# A helical minibinder against a Pseudomonas isochorismatase-like protein

The starting design is a 65-residue minibinder that lays three helices against an isochorismatase-like domain-containing protein from Pseudomonas fluorescens. The structures are computed, and every effect described rests on a predicted assessment of the interface rather than a measurement.

Target: MHQALPIIDIQPSFTPPQWLIDGTRTLIGTLPSAATVERHDESKTPFQKQLGWHPAPDDDSLIQADRIFIKHGYAPSPQTIEFLQSLKVERVLVCGLQTDTCCLAAGFALFGRREQRQPYPHCAAH

Starting binder: QSERERRYDAAFDRVLEAGFRGDQAAFDAAAIEVQKLRPNSPGFSPFERTKRGYARILEMYENRQ

Binder L16, F20 and F27, from the first two helices, gather around target L104 and F108, while Y54 and I57 meet the same target helix from the third. Further along the second helix, binder D28, I32 and Q35 surround target Y74. Binder Y8 and R38 make polar contacts with target D100, and binder T50 hydrogen bonds to target T99.

Each round mutates the template, the best design so far, and is judged against it.

## Round 1: I57→M

Following I57→M, predicted binding to the target is enhanced. In the third helix, isoleucine rests against target F108 and F111, whereas methionine lies against G107 and F108. Glycine leaves room on a helix surface, which a long, flexible side chain may exploit. The mutation enters the template.

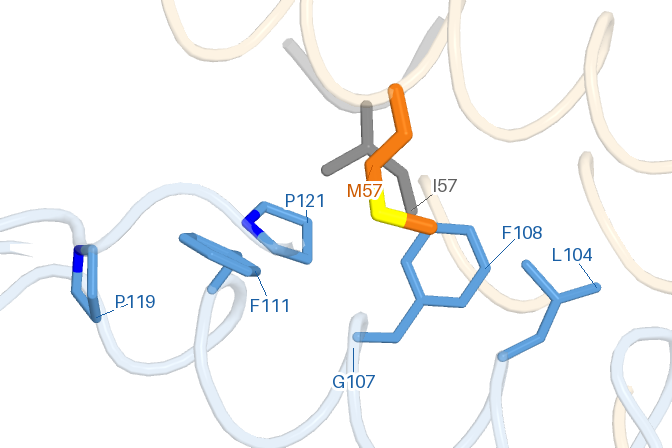
I57→M near target G107, F108 and F111, with the old side chain gray, the new one orange and target residues blue. Here and below, any dashes link polar atoms that lie close in one sampled model; the description keeps to bonds found in a majority of the models.

## Round 2: F27→Y

F27→Y keeps predicted affinity about the same. This second-helix ring retains target L104, A105 and F108, leaves Y74, and gains hydrogen bonds to the backbone of T101 and A105. The pose shifts, and binder Y54 and M57 lose some packing, which may offset the new bonds. The template keeps F27.

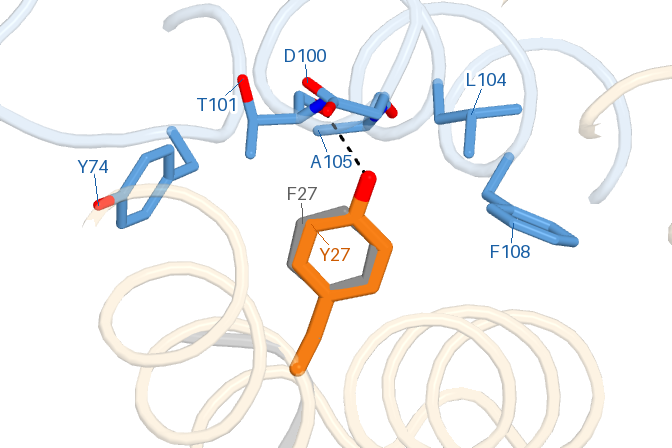
F27→Y among target Y74, T101, L104, A105 and F108.

## Round 3: E62→D

The modelled interface after E62→D is plausibly less stable. Neither acid, near the end of the third helix, touches the target consistently, so contacts do not explain the result. Aspartate's lower helix propensity is one possible cause. E62 stays.

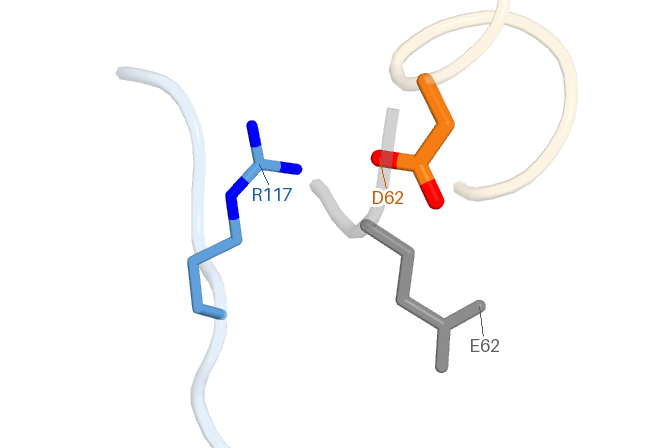
E62→D and target R117, with the old binder laid onto the new pose.

## Round 4: M57→V

With M57→V, the binder's predicted hold is essentially unchanged. Valine keeps target F108 but gives up G107, and binder F20 loses F108 as the pose shifts. That so short a residue is tolerated suggests that reach alone cannot explain round 1. The template retains M57.

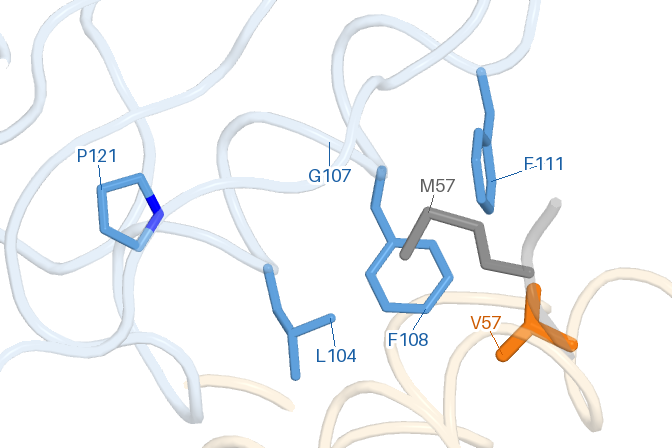
M57→V near target G107, F108 and F111.

## Round 5: F12→M and V15→T

Following F12→M and V15→T, both in the first helix, computed binding improves. Binder position 12 lets go of target L104 but stays against D100, while position 15 only grazes those residues before and after.

The pose shifts: binder R49 gains a salt bridge to target D100 and R38 a hydrogen bond to T101, although binder Y54 and M57 lose some packing. Smaller or more polar neighbours may suit the charged D100, but neither mutation can be credited separately. Both are carried forward.

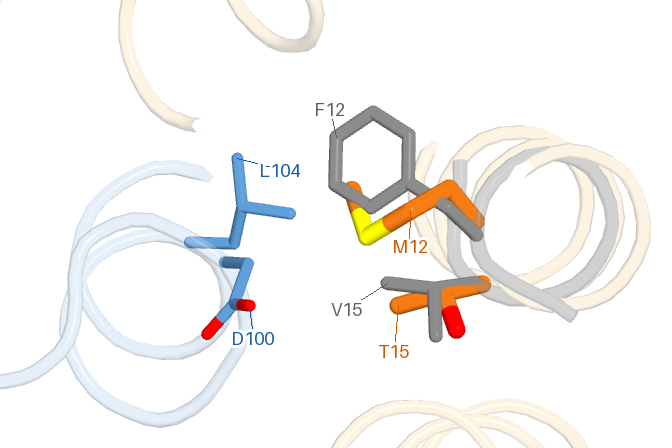
F12→M and V15→T beside target D100 and L104.

## Round 6: Q35→M

Q35→M lowers predicted affinity. From the second helix, glutamine touches target L51 and hydrogen bonds to Y74. Methionine touches both but loses the bond, and binder I32 parts from target F47 and L51. Despite new bonds from binder Y54 to target T99, the result suggests that Y74 prefers a polar partner here. Q35 remains.

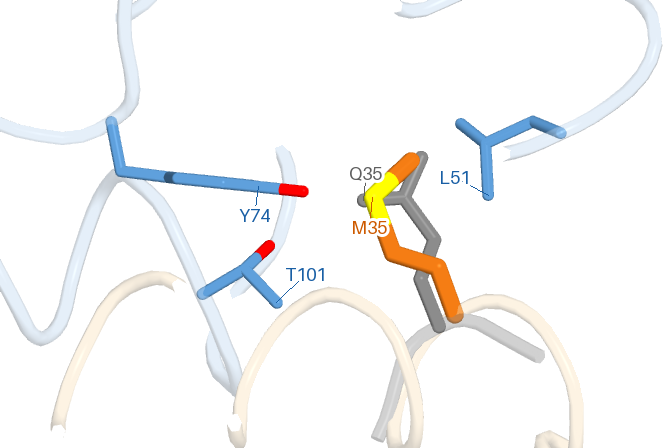
Q35→M with target L51, Y74 and T101.

## Round 7: F20→L and M57→L

After F20→L and M57→L, the computed interface is plausibly less stable. Leucine 20 preserves the first helix's contact with target F108, and leucine 57 meets G107 and F108, whereas methionine in this template only brushes L104 and P121. Elsewhere, binder R38, R49 and T50 lose polar links to target T101, D100 and T99, respectively. Those losses may outweigh the added packing, but the mutations cannot be separated. Neither is kept.

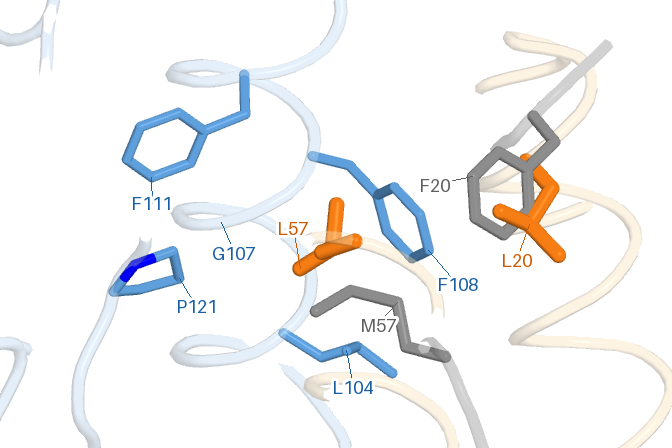
F20→L and M57→L near target G107 and F108, with the old binder laid onto the new pose.

## Round 8: D28→L

With D28→L, the modelled hold loosens sharply. Both side chains lie against target Y74, but the pose shifts, separating binder A31 from target T101 and binder I32 from target F47 and L51. A branched hydrocarbon here may unseat the second helix. D28 is retained.

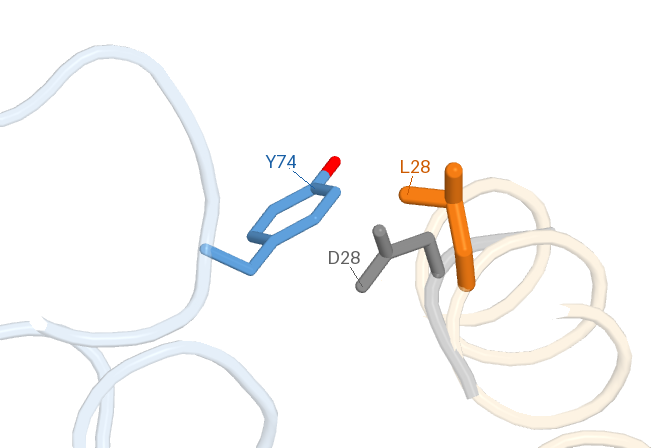
D28→L beside target Y74.

## Round 9: Y8→L

Following Y8→L, predicted binding is greatly reduced. Tyrosine hydrogen bonds from the first helix to target D100, while leucine makes no lasting contact. In the shifted pose, binder R49 also loses D100 and R38 loses T101. The hydroxyl, held out on a rigid ring, may help organize this polar cluster. Y8 stays.

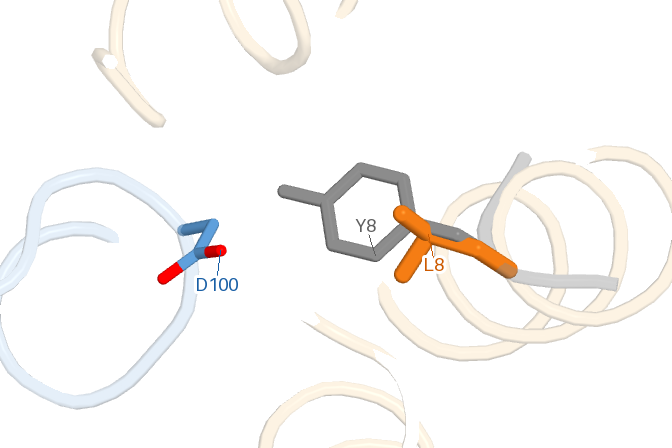
Y8→L and target D100.

## Round 10: G19→N and D28→R

Together, G19→N and D28→R lower predicted affinity steeply. In the template, binder G19 skims target F108 and D28 rests against Y74. The mutant cannot be placed reliably, so its contacts are unknown. Crowding at position 19 or the larger, oppositely charged residue at 28 could be responsible. Both are discarded.

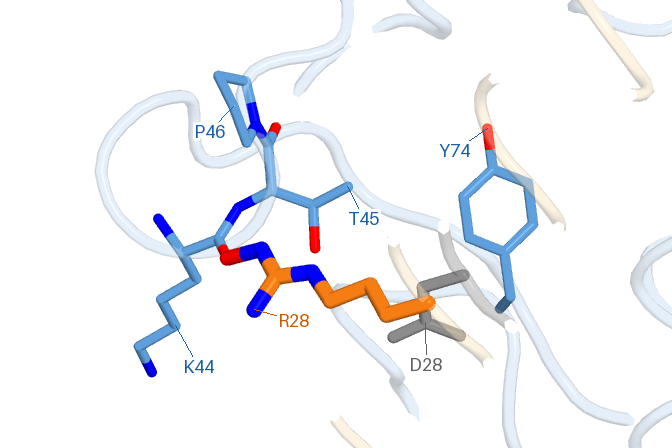
D28→R with target K44, T45, P46 and Y74.

## Round 11: D28→N

The modelled interface after D28→N is plausibly as stable as before. Asparagine keeps target Y74. The pose shifts, trading binder R49's salt bridge and R38's bond to target T101 for contacts from the third helix to T99 and D100. Set beside leucine, this suggests that position 28 needs a small polar group more than a negative charge. The template keeps D28.

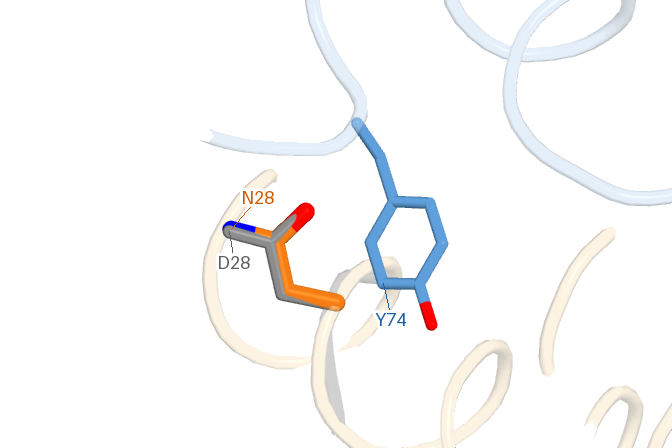
D28→N beside target Y74.

## Round 12: F27→Y and R49→I

With F27→Y and R49→I, the predicted hold loosens greatly. Tyrosine again keeps the ring's packing and bonds to the backbone of target T101 and A105. In the third helix, isoleucine replaces a salt bridge to target D100 with a glancing contact, and binder R38 loses T101.

Because F27→Y was neutral on an earlier template, suspicion falls on R49→I, which is not tested alone. The lost bridge is an incomplete explanation, since round 11 tolerates its absence. Neither mutation is adopted.

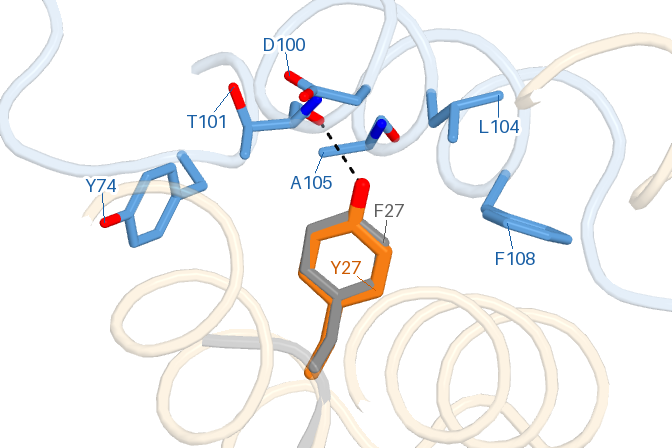
F27→Y near target T101, L104, A105 and F108.

## Round 13: R38→A

Following R38→A, computed binding falls substantially. From the loop after the second helix, arginine lies against target Q98, forms a salt bridge with D100 and hydrogen bonds to T101. Alanine maintains none of these, and the pose shifts. The long, charged side chain appears to anchor the binder here, and it stays.

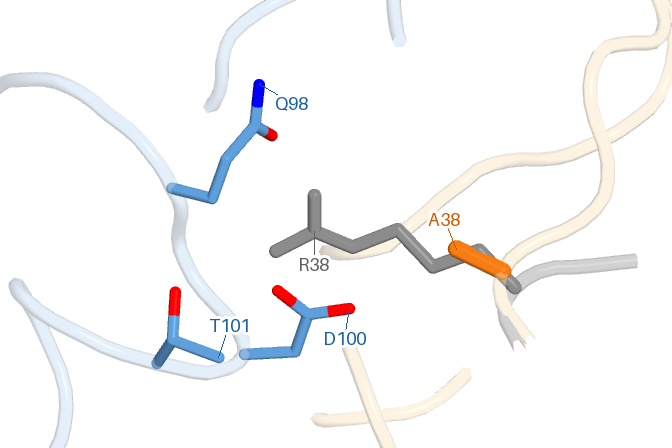
R38→A with target Q98, D100 and T101.

## Round 14: T50→S

T50→S raises predicted affinity. Threonine, in the third helix, touches and hydrogen bonds to target T99; serine bonds to that residue's backbone and lies against D100. Binder P46 gains target D100, and binder F47 gains packing and a backbone hydrogen bond with T99.

Removing a methyl group may let the helix settle closer to this target loop, apparently outweighing the loss of binder R49's salt bridge and R38's bond to target T101. S50 joins the template.

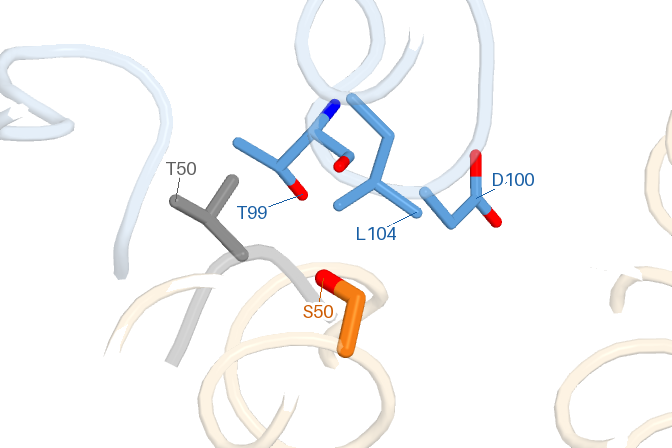
T50→S near target T99 and D100, with the old binder laid onto the new pose.

## Round 15: F27→I

After F27→I, the modelled interface is plausibly far less stable. Phenylalanine spans target L104, A105 and F108, while isoleucine scarcely reaches A105. Binder S50 also loses its bond to target T99. Given the earlier tolerance of tyrosine, this site seems to need an aromatic ring's breadth as well as hydrophobicity. F27 remains.

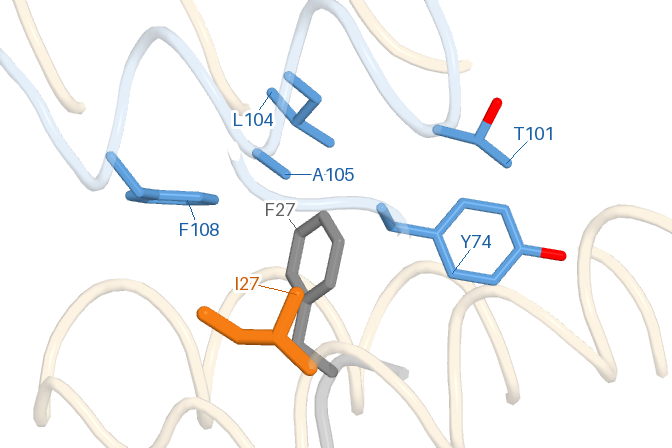
F27→I among target L104, A105 and F108.

## Round 16: R38→Q

With R38→Q, the computed hold loosens markedly. Glutamine still hydrogen bonds to target D100, but the salt bridge and the packing against Q98 disappear. Together with the alanine result, this suggests that a neutral donor cannot replace arginine's charge and reach. R38 is kept.

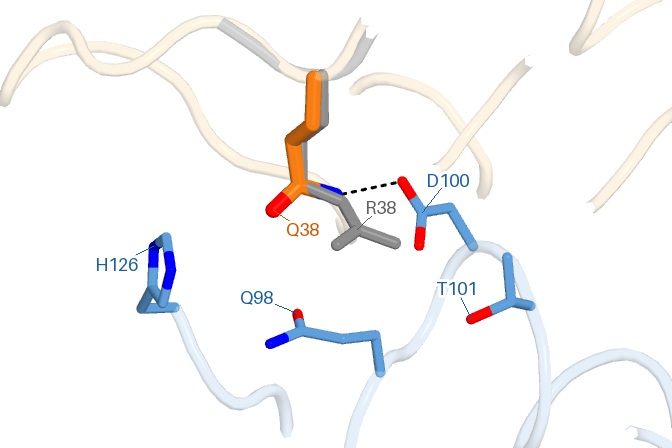
R38→Q with target Q98, D100 and T101.

## Round 17: M57→I

Following M57→I, predicted binding is much reduced. In this template, methionine extends across target G107, F108, F111 and P119. The original isoleucine reaches only G107 and F108, and binder Y61 moves from target Q118 to R113 and R114. Lost coverage may contribute, but valine was tolerated on an earlier template, so the effect probably depends on the surrounding pose. M57 stays.

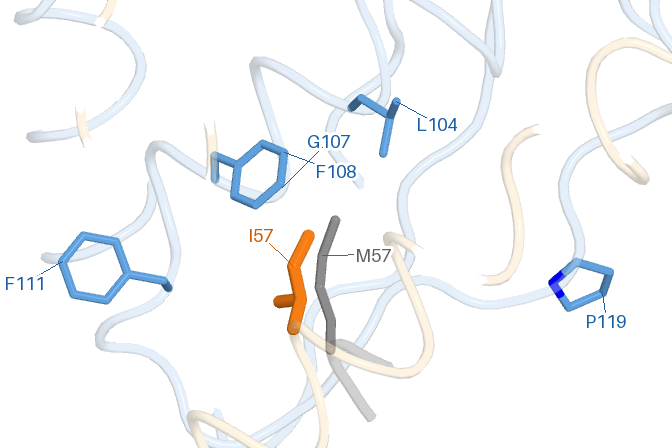
M57→I among target G107, F108, F111 and P119.

## Round 18: Y54→H

Y54→H lowers predicted affinity sharply. From the third helix, tyrosine hydrogen bonds to the backbone of target T99 and L104 and lies against C103, L104 and P121. Histidine keeps much of this but loses the L104 bond and the P121 contact. The smaller ring seems unable to span the site, and Y54 is retained.

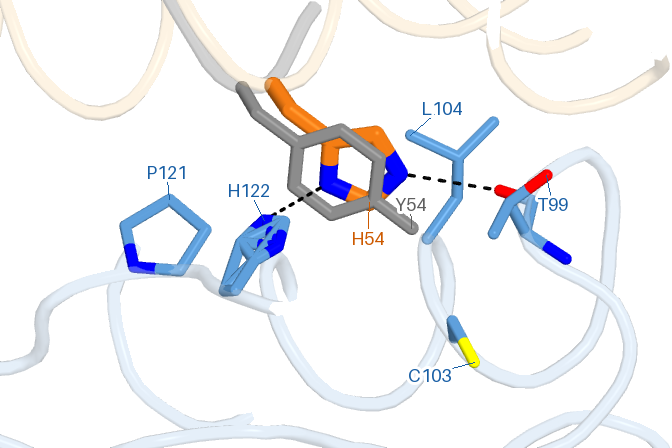
Y54→H among target T99, C103, L104 and P121.

## Round 19: F20→D and Y54→H

The computed interface after F20→D and Y54→H is plausibly much less stable. Aspartate hardly meets target F108, which phenylalanine had covered, and histidine repeats its previous losses. Binder M57 also leaves target F111. A charge beside F108 is likely unfavorable, but Y54→H is very costly alone, so the share due to F20→D is unclear. Neither is kept.

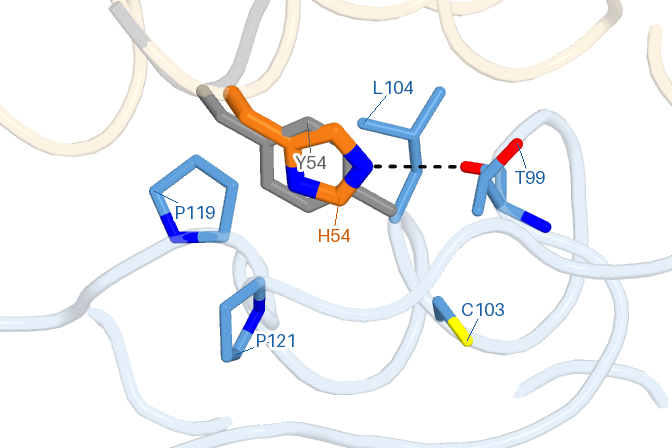
Y54→H near target T99, C103, L104 and P121.

## The resulting design

The best design is the template from round 14, carrying F12→M, V15→T, T50→S and I57→M. Its interface is modelled with confidence, and it is predicted to bind far better than the starting design.

Final binder: QSERERRYDAAMDRTLEAGFRGDQAAFDAAAIEVQKLRPNSPGFSPFERSKRGYARMLEMYENRQ

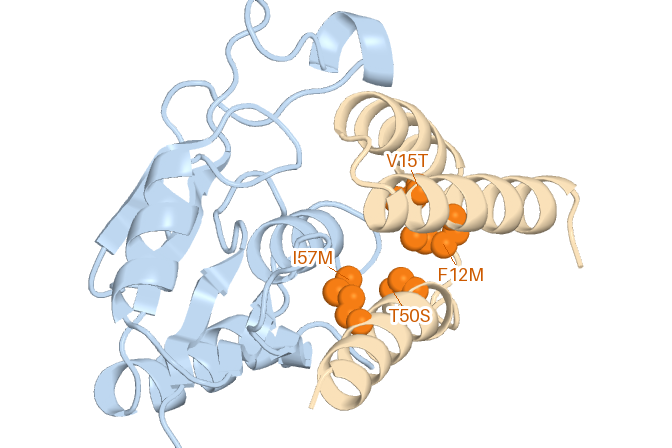
The final complex, with the target pale blue, the binder pale orange and side chains that differ from the start as orange spheres.

## What this target wants from a binder

At the target loop from Q98 to T101, the predictions favor precisely placed polar groups: binder Y8 donating a hydrogen bond to D100, R38 supplying a salt bridge, and a small serine at 50 meeting the T99 backbone. Binder M12 and T15 are favored as a pair.

Along the target helix from C103 to F111, they favor broad hydrophobic coverage: an aromatic ring at binder position 27, tyrosine at 54 to combine packing with backbone bonds, and methionine at 57, with L16 and F20 alongside. Around target Y74, they favor a small polar residue at binder position 28 and glutamine at 35.

The predictions argue against hydrophobic replacements at binder positions 8, 28 and 35, smaller side chains at 27 and 54, a short or neutral residue at 38, isoleucine at 57 and aspartate at 62. Added contacts offer no assurance of better predicted binding, because a local mutation can rearrange the rest of the interface.